Scientist: The target is a DUF1893 domain-containing protein from Eubacteriales, possibly just one domain of it: MNNDIVTASQYLKDKGYTCVFCREDTMYSSTERGVKPLLDFIENGPNLRGFSAADKIVGKAAALLYVLLGVKEVYAPVMSETALYTLAHNGILPLCDCSVKSIRNRSGTGACPMEETVVDIDEPRQAVIAIQNKLNILKERRDEP

The starting minibinder is: NVEGETEEDREIKETLIEKLVELMRANGASEEEVRKVVKLVRKDKLPEAIKLITRIGREYLLKGLNAQ

Computed backbone of the complex, before any changes:
Amino acid sequence: MNNDIVTASQYLKDKGYTCVFCREDTMYSSTERGVKPLLDFIENGPNLRGFSAADKIVGKAAALLYVLLGVKEVYAPVMSETALYTLAHNGILPLCDCSVKSIRNRSGTGACPMEETVVDIDEPRQAVIAIQNKLNILKERRDEP
Amino acid sequence: NVEGETEEDREIKETLIEKLVELMRANGASEEEVRKVVKLVRKDKLPEAIKLITRIGREYLLKGLNAQ
């Protein structure tokens, strides 16, 4: 009834979104994978300051983007420990069902490319630049013959 | 390579505790619940602490829905 994180979490679970933002009667969402929707919201989206967010999985990269978005709390079924520290240190309440040491990647290296990209970055605006550069590199590789 | 514990490592942990306490109180956690979380963080049982924070948050969400 009046808790935005409950609403966001339910939409995430029931509607197939990858991220959901709720504040009172306002909701935004995306079905796009990865951190791309967060970047899109930062660059061209509405002001999400004070929103409650739900996400499928949150590592340090996503956490830094949530700091820039200015949300008040974030829920995800899975968060990395570095994401929890990042959110809490920046005044964002972290909620999760399961914490992990690092966001795993099924490629065998263990780490997600975005997590590797931000391992030594703590400033959110620097993270945006690095993540965008990494996404561009990965996109170019997929477009090659 | 890095070396573990420094005064900064201790300071980082205490800063995290302060931030978590502030967030828990702002979200309606009792002092008993806060103390349980702080104790877990100080014992380096972060996964257990986060599960407790999440359970507390869900309980307050449910109470908010029913306590109109």
């Amino acid at each position: 009834m009046n808790n935005d994180i409950v609403t966001a979490s339910q939409y995430l679970k029931d509607k197939g979104y990858t991220c959901v933002f709720c504040r009172e009667d306002t909701m935004y969402s995306s079905t796009e994978r990865g951190v791309k929707p967060l970047l899109d919201f930062i660059e061209n989206g509405p002001n999400l300051r004070g929103f409650s967010a739900a996400d499928k999985i949150v590592g340090k990269a996503a956490a830094l983007l949530y700091v820039l978005l200015g949300v008040k709390e974030v829920y995800a079924p899975v968060m990395s420990e570095t994401a929890l520290y990042t959110l809490a240190h920046n005044g964002i309440l972290p909620l999760c069902d399961c914490s992990v040491k690092s966001i795993r990647n099924r490629s065998g290296t263990g780490a997600c490319p975005m997590e590797e990209t931000v391992v030594d970055i703590d400033e959110p605006r620097q993270a945006v630049i690095a993540i965008q550069n990494k996404l561009n590199i990965l996109k170019e590789r997929r477009d090659e013959p | 390579n890095v070396e573990g514990e420094t005064e900064e490592d201790r300071e980082i942990k205490e800063t995290l505790i302060e931030k978590l306490v502030e967030l828990m109180r702002a979200n309606g956690a009792s002092e008993e619940e806060v103390r349980k979380v702080v104790k877990l963080v100080r014992k380096d049982k972060l996964p257990e602490a986060i599960k407790l924070i999440t359970r507390i948050g869900r309980e307050y969400l449910l109470k908010g829905l029913n306590a109109q």

Every structure and every verdict on binding here comes from prediction, not measurement.

The first step is L65A. Binder Leu65, in helix 3, only grazes target Val6. What happens?

Colleague: Predicted affinity is about the same, so the starting sequence remains the working design. Ala65 makes no lasting contact, and the leucine probably had little to lose.

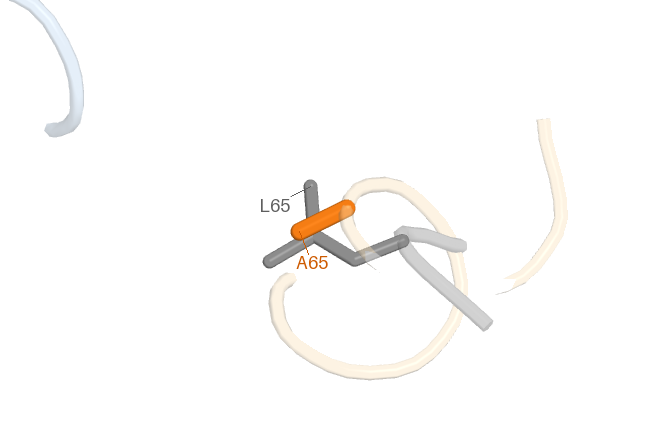
L65A has no target residue near enough to draw; close-ups show old side chains in gray, new ones in orange and target residues in blue. In every panel, a dashed line is a polar contact in that particular model; the text counts only contacts that most of the models share.

Scientist: Next come L23W, T54F and L65M. In helix 1, Leu23 rests on target Ala88, Gly91, Ile92 and Leu93. In helix 3, Thr54 touches target Cys96 and hydrogen-bonds to its backbone, while Leu65 brushes target Val6.

Colleague: Predicted affinity hardly moves, and none is kept. The binder shifts, putting Trp23 on target Leu93 and Leu95, Phe54 on Cys96 and Asp97, and Met65 on Gln10. The larger side chains may simply trade old contacts for new.

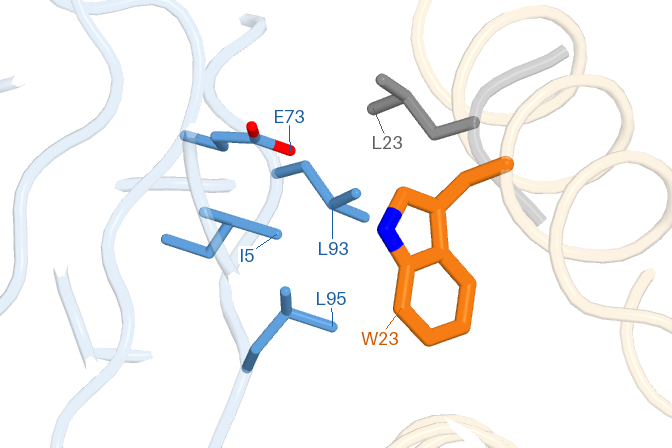
L23W, with target Ile5, Glu73, Leu93 and Leu95.

Scientist: What about P47R, I50Y and L61Q, all in helix 3? Pro47 skims target Glu81 and Ser99, Ile50 sits on target Leu84, and Leu61 on target Val6.

Colleague: Predicted affinity is lower, so they are dropped. The binder has no reliable placement. Putting bulkier or polar groups into two hydrophobic contacts could be responsible, but the three effects can't be separated.

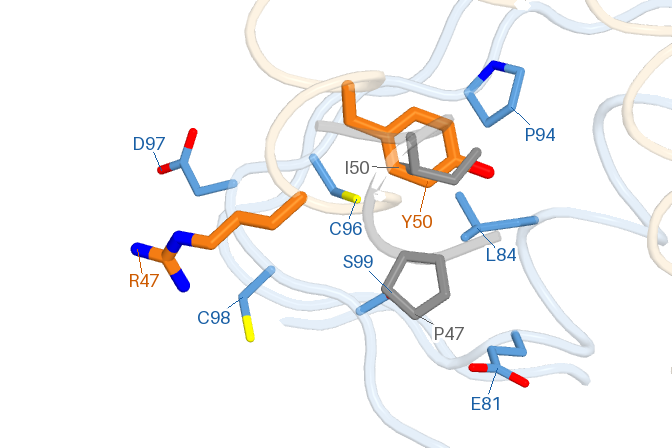
I50Y and P47R, with target residues including Glu81, Leu84 and Pro94.

Scientist: And L16R? Leu16, in helix 1, lies against target His89.

Colleague: Predicted affinity is essentially unchanged, and leucine stays. Arg16 hydrogen-bonds to target His89 and its backbone, and touches Asn90. The binder moves, with Leu23 reaching target Lys72, Asn27 bonding to target Glu73 and Ile53 meeting target Pro94. The contacts don't explain why this brings no gain.

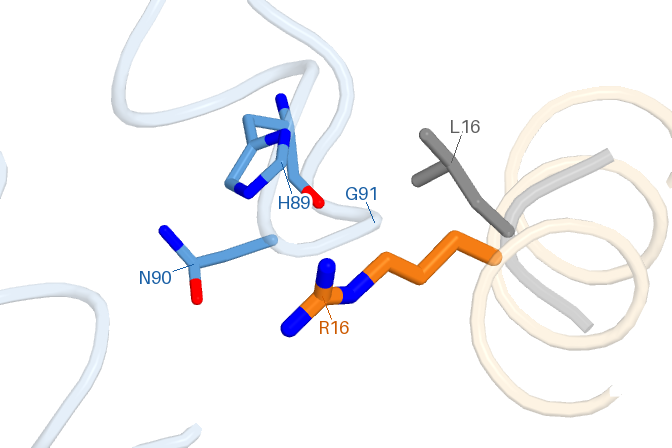
L16R, with target His89, Asn90 and Gly91.

Scientist: One turn along is L20D. Leu20 covers target Ala88.

Colleague: This gives lower predicted affinity and is discarded. No dependable pose emerges. Aspartate probably pays to shed water against a nonpolar patch that offers its charge no partner.

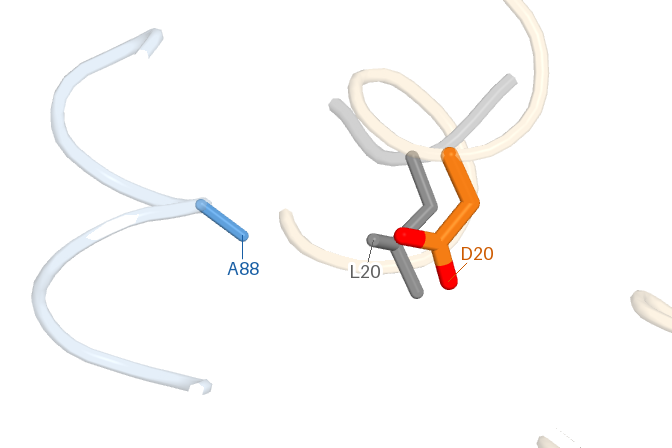
L20D, with target Ala88.

Scientist: Now take L16Y, K19E and L20K in helix 1. Leu16 contacts target His89, Lys19 lightly touches target Ala88 and His89, and Leu20 meets that same alanine.

Colleague: Predicted affinity is lower, leaving the working design as it is. The docking is uncertain. A charge at binder position 20 is again a suspect, though either companion change could contribute.

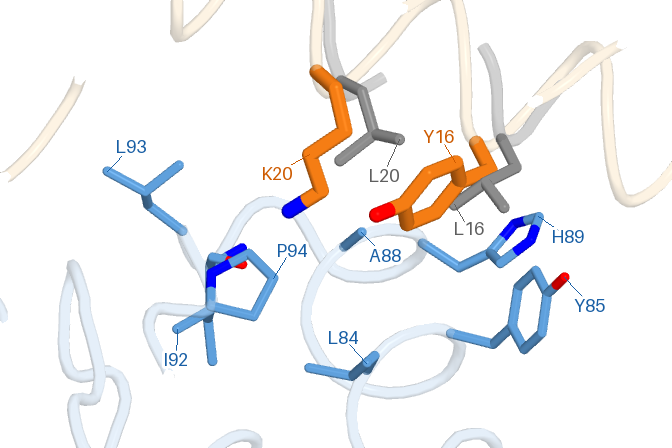
L20K and L16Y, with target residues including Tyr85, Ala88 and His89.

Scientist: How do I12V, I53L and R58G fare? Ile12, in helix 1, grazes target His89. In helix 3, Ile53 grazes target Leu95, and Arg58 hydrogen-bonds to target Tyr75 and forms a salt bridge with Asp97.

Colleague: They leave predicted affinity about level and aren't adopted. Val12 settles on target His89 and Leu53 on target Leu95, while Gly58 holds nothing. Either the arginine's bonds are worth little or the new packing offsets their loss.

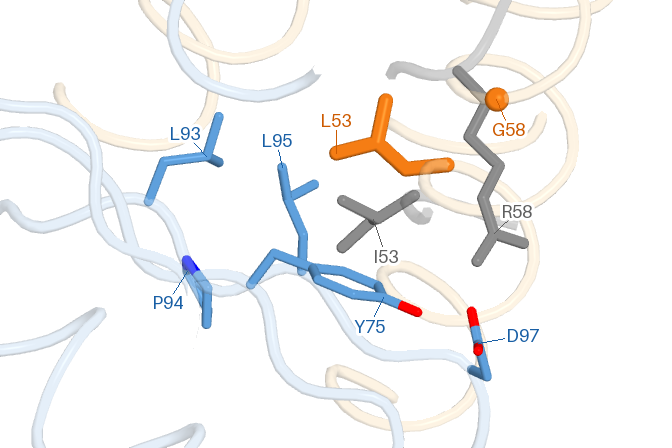
R58G and I53L, with target residues including Tyr75, Leu95 and Asp97.

Scientist: The next step is P47M. Pro47 makes only glancing contact with target Glu81 and Ser99.

Colleague: Predicted affinity is much higher, and this becomes the working design. Met47 lies against target Glu81. The binder repositions, so that Lys51 touches and forms a salt bridge with that glutamate, and Leu65 meets target Gln10. Methionine's long, flexible chain probably reaches surface that proline cannot.

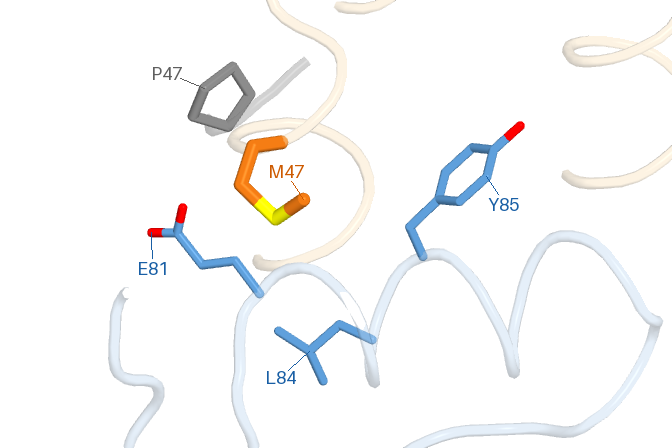
P47M, with target Glu81, Leu84 and Tyr85.

Scientist: What does M47I do, with Met47 now resting on target Glu81?

Colleague: Predicted affinity is lower, so methionine stays. Ile47 still touches target Glu81, and the contacts alone don't account for the decline. A shorter, branched chain may fit less closely.

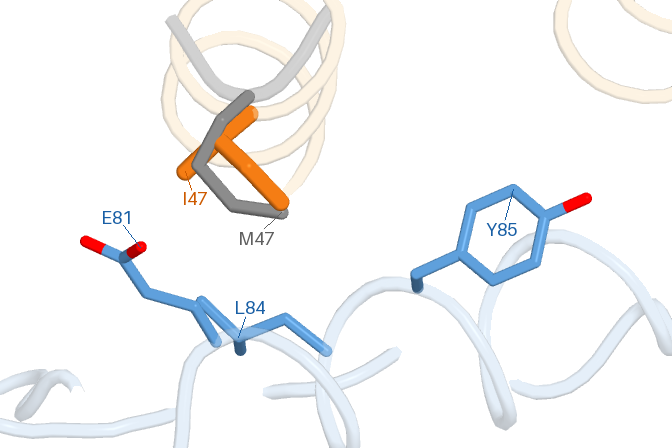
M47I, with target Glu81, Leu84 and Tyr85.

Scientist: Back in helix 1, there is K19Y. In the working design, Lys19 leans on target His89.

Colleague: The result is far lower predicted affinity, and it is set aside. Tyr19 still meets target His89, but binder Leu23 loses target Gly91. That seems little for such a fall; perhaps the rigid ring or the missing positive charge matters.

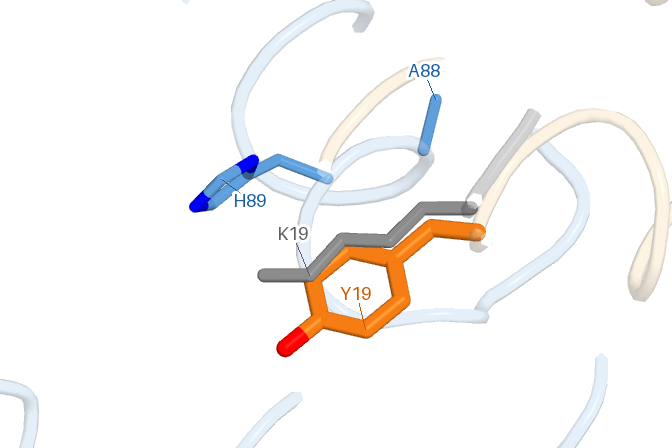
K19Y, with target Ala88 and His89.

Scientist: And M47S, replacing the methionine beside target Glu81?

Colleague: Predicted affinity is much lower, so Met47 remains. Ser47 hydrogen-bonds to target Ser99, but the binder slides: Leu23 leaves target Ile92, Asn27 leaves target Leu93, and Ile50 leaves target Tyr85. The new bond apparently can't replace that packing.

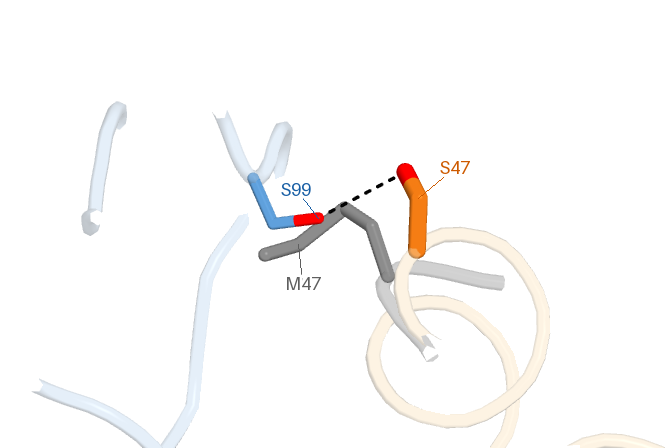
M47S, with target Ser99.

Scientist: What about M47A at that same contact with target Glu81?

Colleague: Here too predicted affinity is far lower, and the change is rejected. Ala47 just brushes target Ser99. In the shifted pose, binder Thr54 regains its bond to the backbone of target Cys96, but Ile50 loses target Tyr85 and Lys51 loses target Glu81. Since nonpolar alanine also falls short, reach seems to matter.

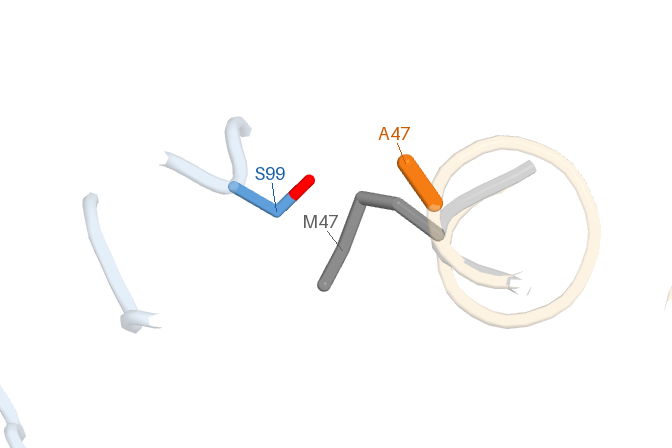
M47A, with target Ser99.

Scientist: Then comes T54F by itself. Thr54 now sits against target Pro94.

Colleague: Predicted affinity is sharply lower, and threonine is retained. No trustworthy pose is found. Phenylalanine was tolerated earlier, with different accompanying changes and a shifted binder, so it may be too bulky for this particular arrangement.

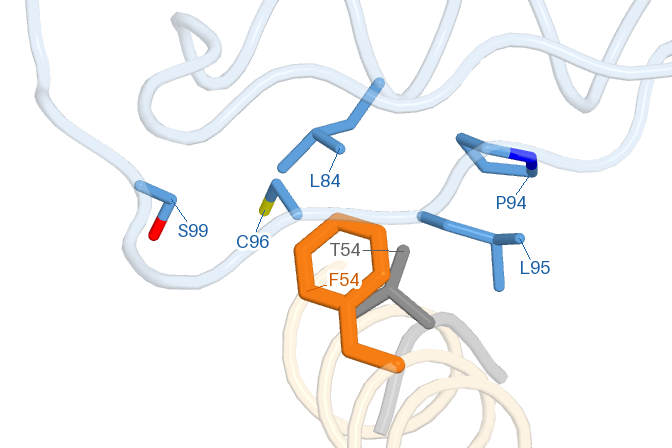
T54F, with target residues including Leu84, Pro94 and Cys96.

Scientist: Consider K19R, M47G and R58K. Lys19 touches target His89, Met47 touches target Glu81, and Arg58 lies against target Asp97 in a salt bridge.

Colleague: Together they give much lower predicted affinity, and none carries forward. Lys58 keeps the bridge, Arg19 skims target Ala88, His89 and Gly91, and Gly47 skims target Leu84 and Ser99. The binder shifts, gaining holds on target Ala88 and Cys96 but loosening those on Gly91, Leu93 and Tyr85. This resembles the other shortenings of Met47, although glycine isn't isolated.

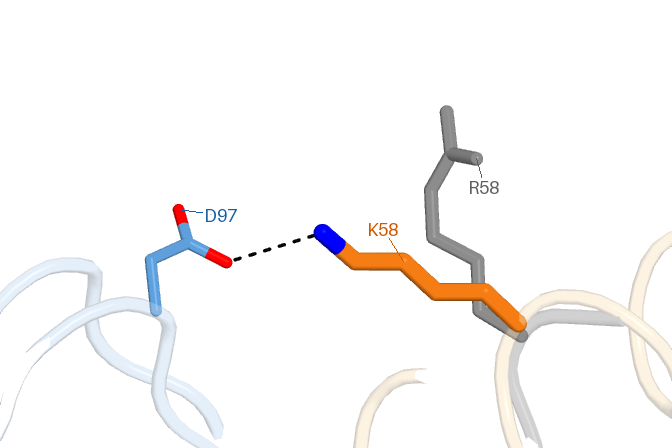
R58K, with target Asp97.

Scientist: What of Y60F? Tyr60, in helix 3, has no consistent contact with the target.

Colleague: Predicted affinity is higher, so Phe60 joins Met47 in the working design. It rests on target Val6, a nonpolar surface that probably suits a ring without the hydroxyl. Helix 1 also changes partners: Leu20 moves from target Ala88 to Gly91, Leu23 trades target Gly91 and Ile92 for Lys72, and Asn27 hydrogen-bonds to target Glu73.

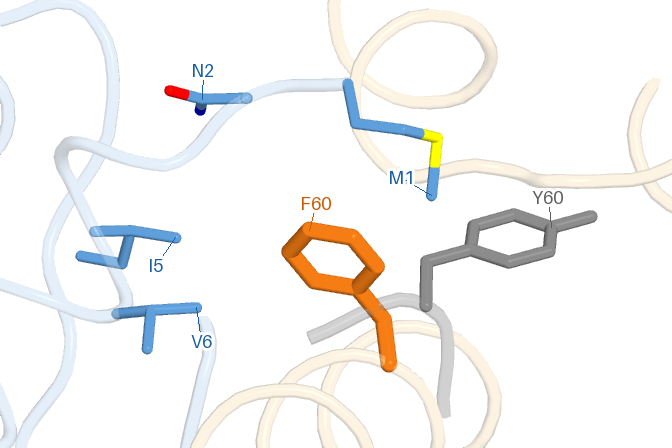
Y60F, with target Met1, Asn2, Ile5 and Val6.

Scientist: Next is L20K alone, with Leu20 now on target Gly91.

Colleague: Predicted affinity is far lower, so leucine stays. The binder can't be placed with confidence. Both charges have now cost predicted affinity here, suggesting that this position needs a hydrophobic side chain.

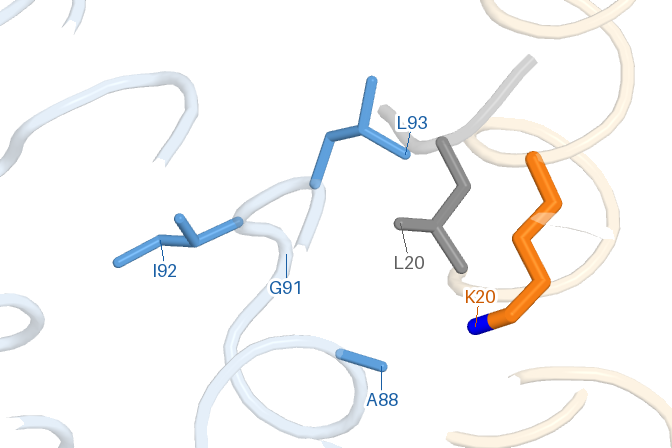
L20K, with target Ala88, Gly91, Ile92 and Leu93.

Scientist: How about K19R, A26E and T54V? Lys19 contacts target Gly91, Ala26 in helix 1 grazes target Met1 and Asn2, and Thr54 rests on target Pro94 and Cys96.

Colleague: With these, predicted affinity is higher, and all three enter the working design. Arg19 and Val54 keep the same partners, while Glu26 forms a salt bridge with target Lys72. The charge pair may help, as may valine, a nonpolar match for threonine's shape, but no single change can be credited.

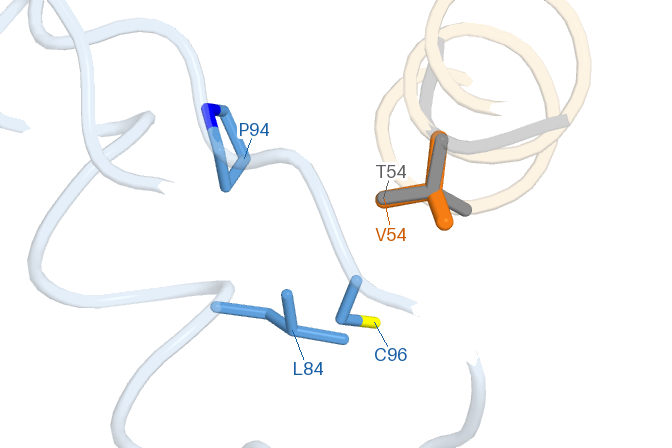
T54V, with target Leu84, Pro94 and Cys96.

Scientist: Now L46I, M47A and I53V, in helix 3. Leu46 lies on target Tyr85 and His89, Met47 now on target Tyr85, and Ile53 on target Leu93.

Colleague: Predicted affinity comes out much lower, and the set is dropped. Ile46 keeps only target Tyr85, Ala47 has no stable partner, and Val53 scarcely reaches target Leu93. Binder Leu20 loses target Gly91, and binder Leu23 and Glu26 lose target Lys72. Binder Lys51 regains its bridge to target Glu81 and Leu61 meets target Ile5, apparently without compensating. Alanine at 47 was costly alone and probably contributes.

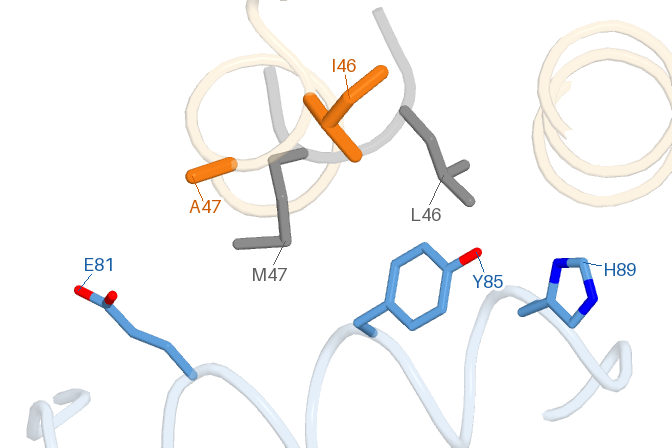
L46I and M47A, with target Glu81, Tyr85 and His89.

Scientist: And Q68T? Gln68, in the binder's terminal loop, brushes target Val6 and Gln10.

Colleague: There is no real difference in predicted affinity, so glutamine stays. Thr68 hydrogen-bonds to target Gln10, but a bond at a chain end, competing with water, probably adds little.

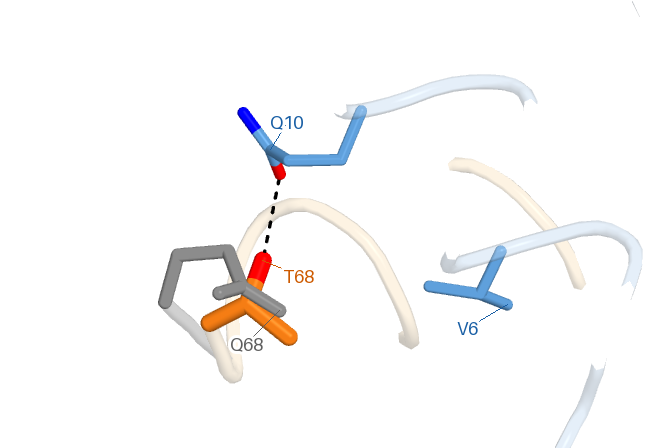
Q68T, with target Val6 and Gln10.

Scientist: Which design is best overall?

Colleague: The one carrying K19R, A26E, P47M, T54V and Y60F. Its modelled interface is confident, and its predicted affinity is far higher than at the start. Its sequence is: NVEGETEEDREIKETLIERLVELMRENGASEEEVRKVVKLVRKDKLMEAIKLIVRIGREFLLKGLNAQ

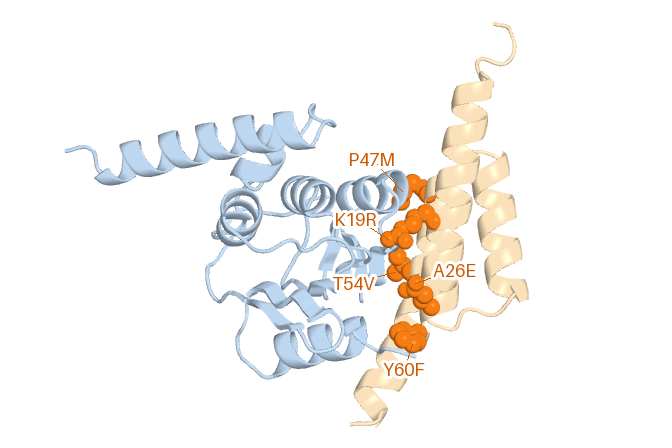
The final complex, with the target pale blue, the binder pale orange and side chains that differ from the start as orange spheres.

Scientist: So what does this target want from a binder?

Colleague: The predictions favor mostly hydrophobic packing from two helices. In binder helix 3, Leu46, Met47 and Ile50 gather around target Tyr85, with methionine the best residue tried at 47. Binder Ile53 and Val54 cover the target strand from Leu93 to Cys96. Farther along, binder Phe60 and Leu61 meet target Val6, with phenylalanine preferred to tyrosine at 60.

In helix 1, they favor leucine at 20 and lysine or arginine at 19, both beside target Gly91. Binder Leu16 on target His89 and Leu23 on target Leu93 extend the packing. Binder Glu26 and Asn27 supply polar partners for target Lys72 and Glu73, though their separate worth is untested.

The predictions argue against a charge at binder position 20, a short side chain at 47, tyrosine at 19 and, once Met47 is present, phenylalanine at 54. The changes tried at 65 and 68 make little difference, and extra hydrogen bonds alone do not reliably raise predicted affinity.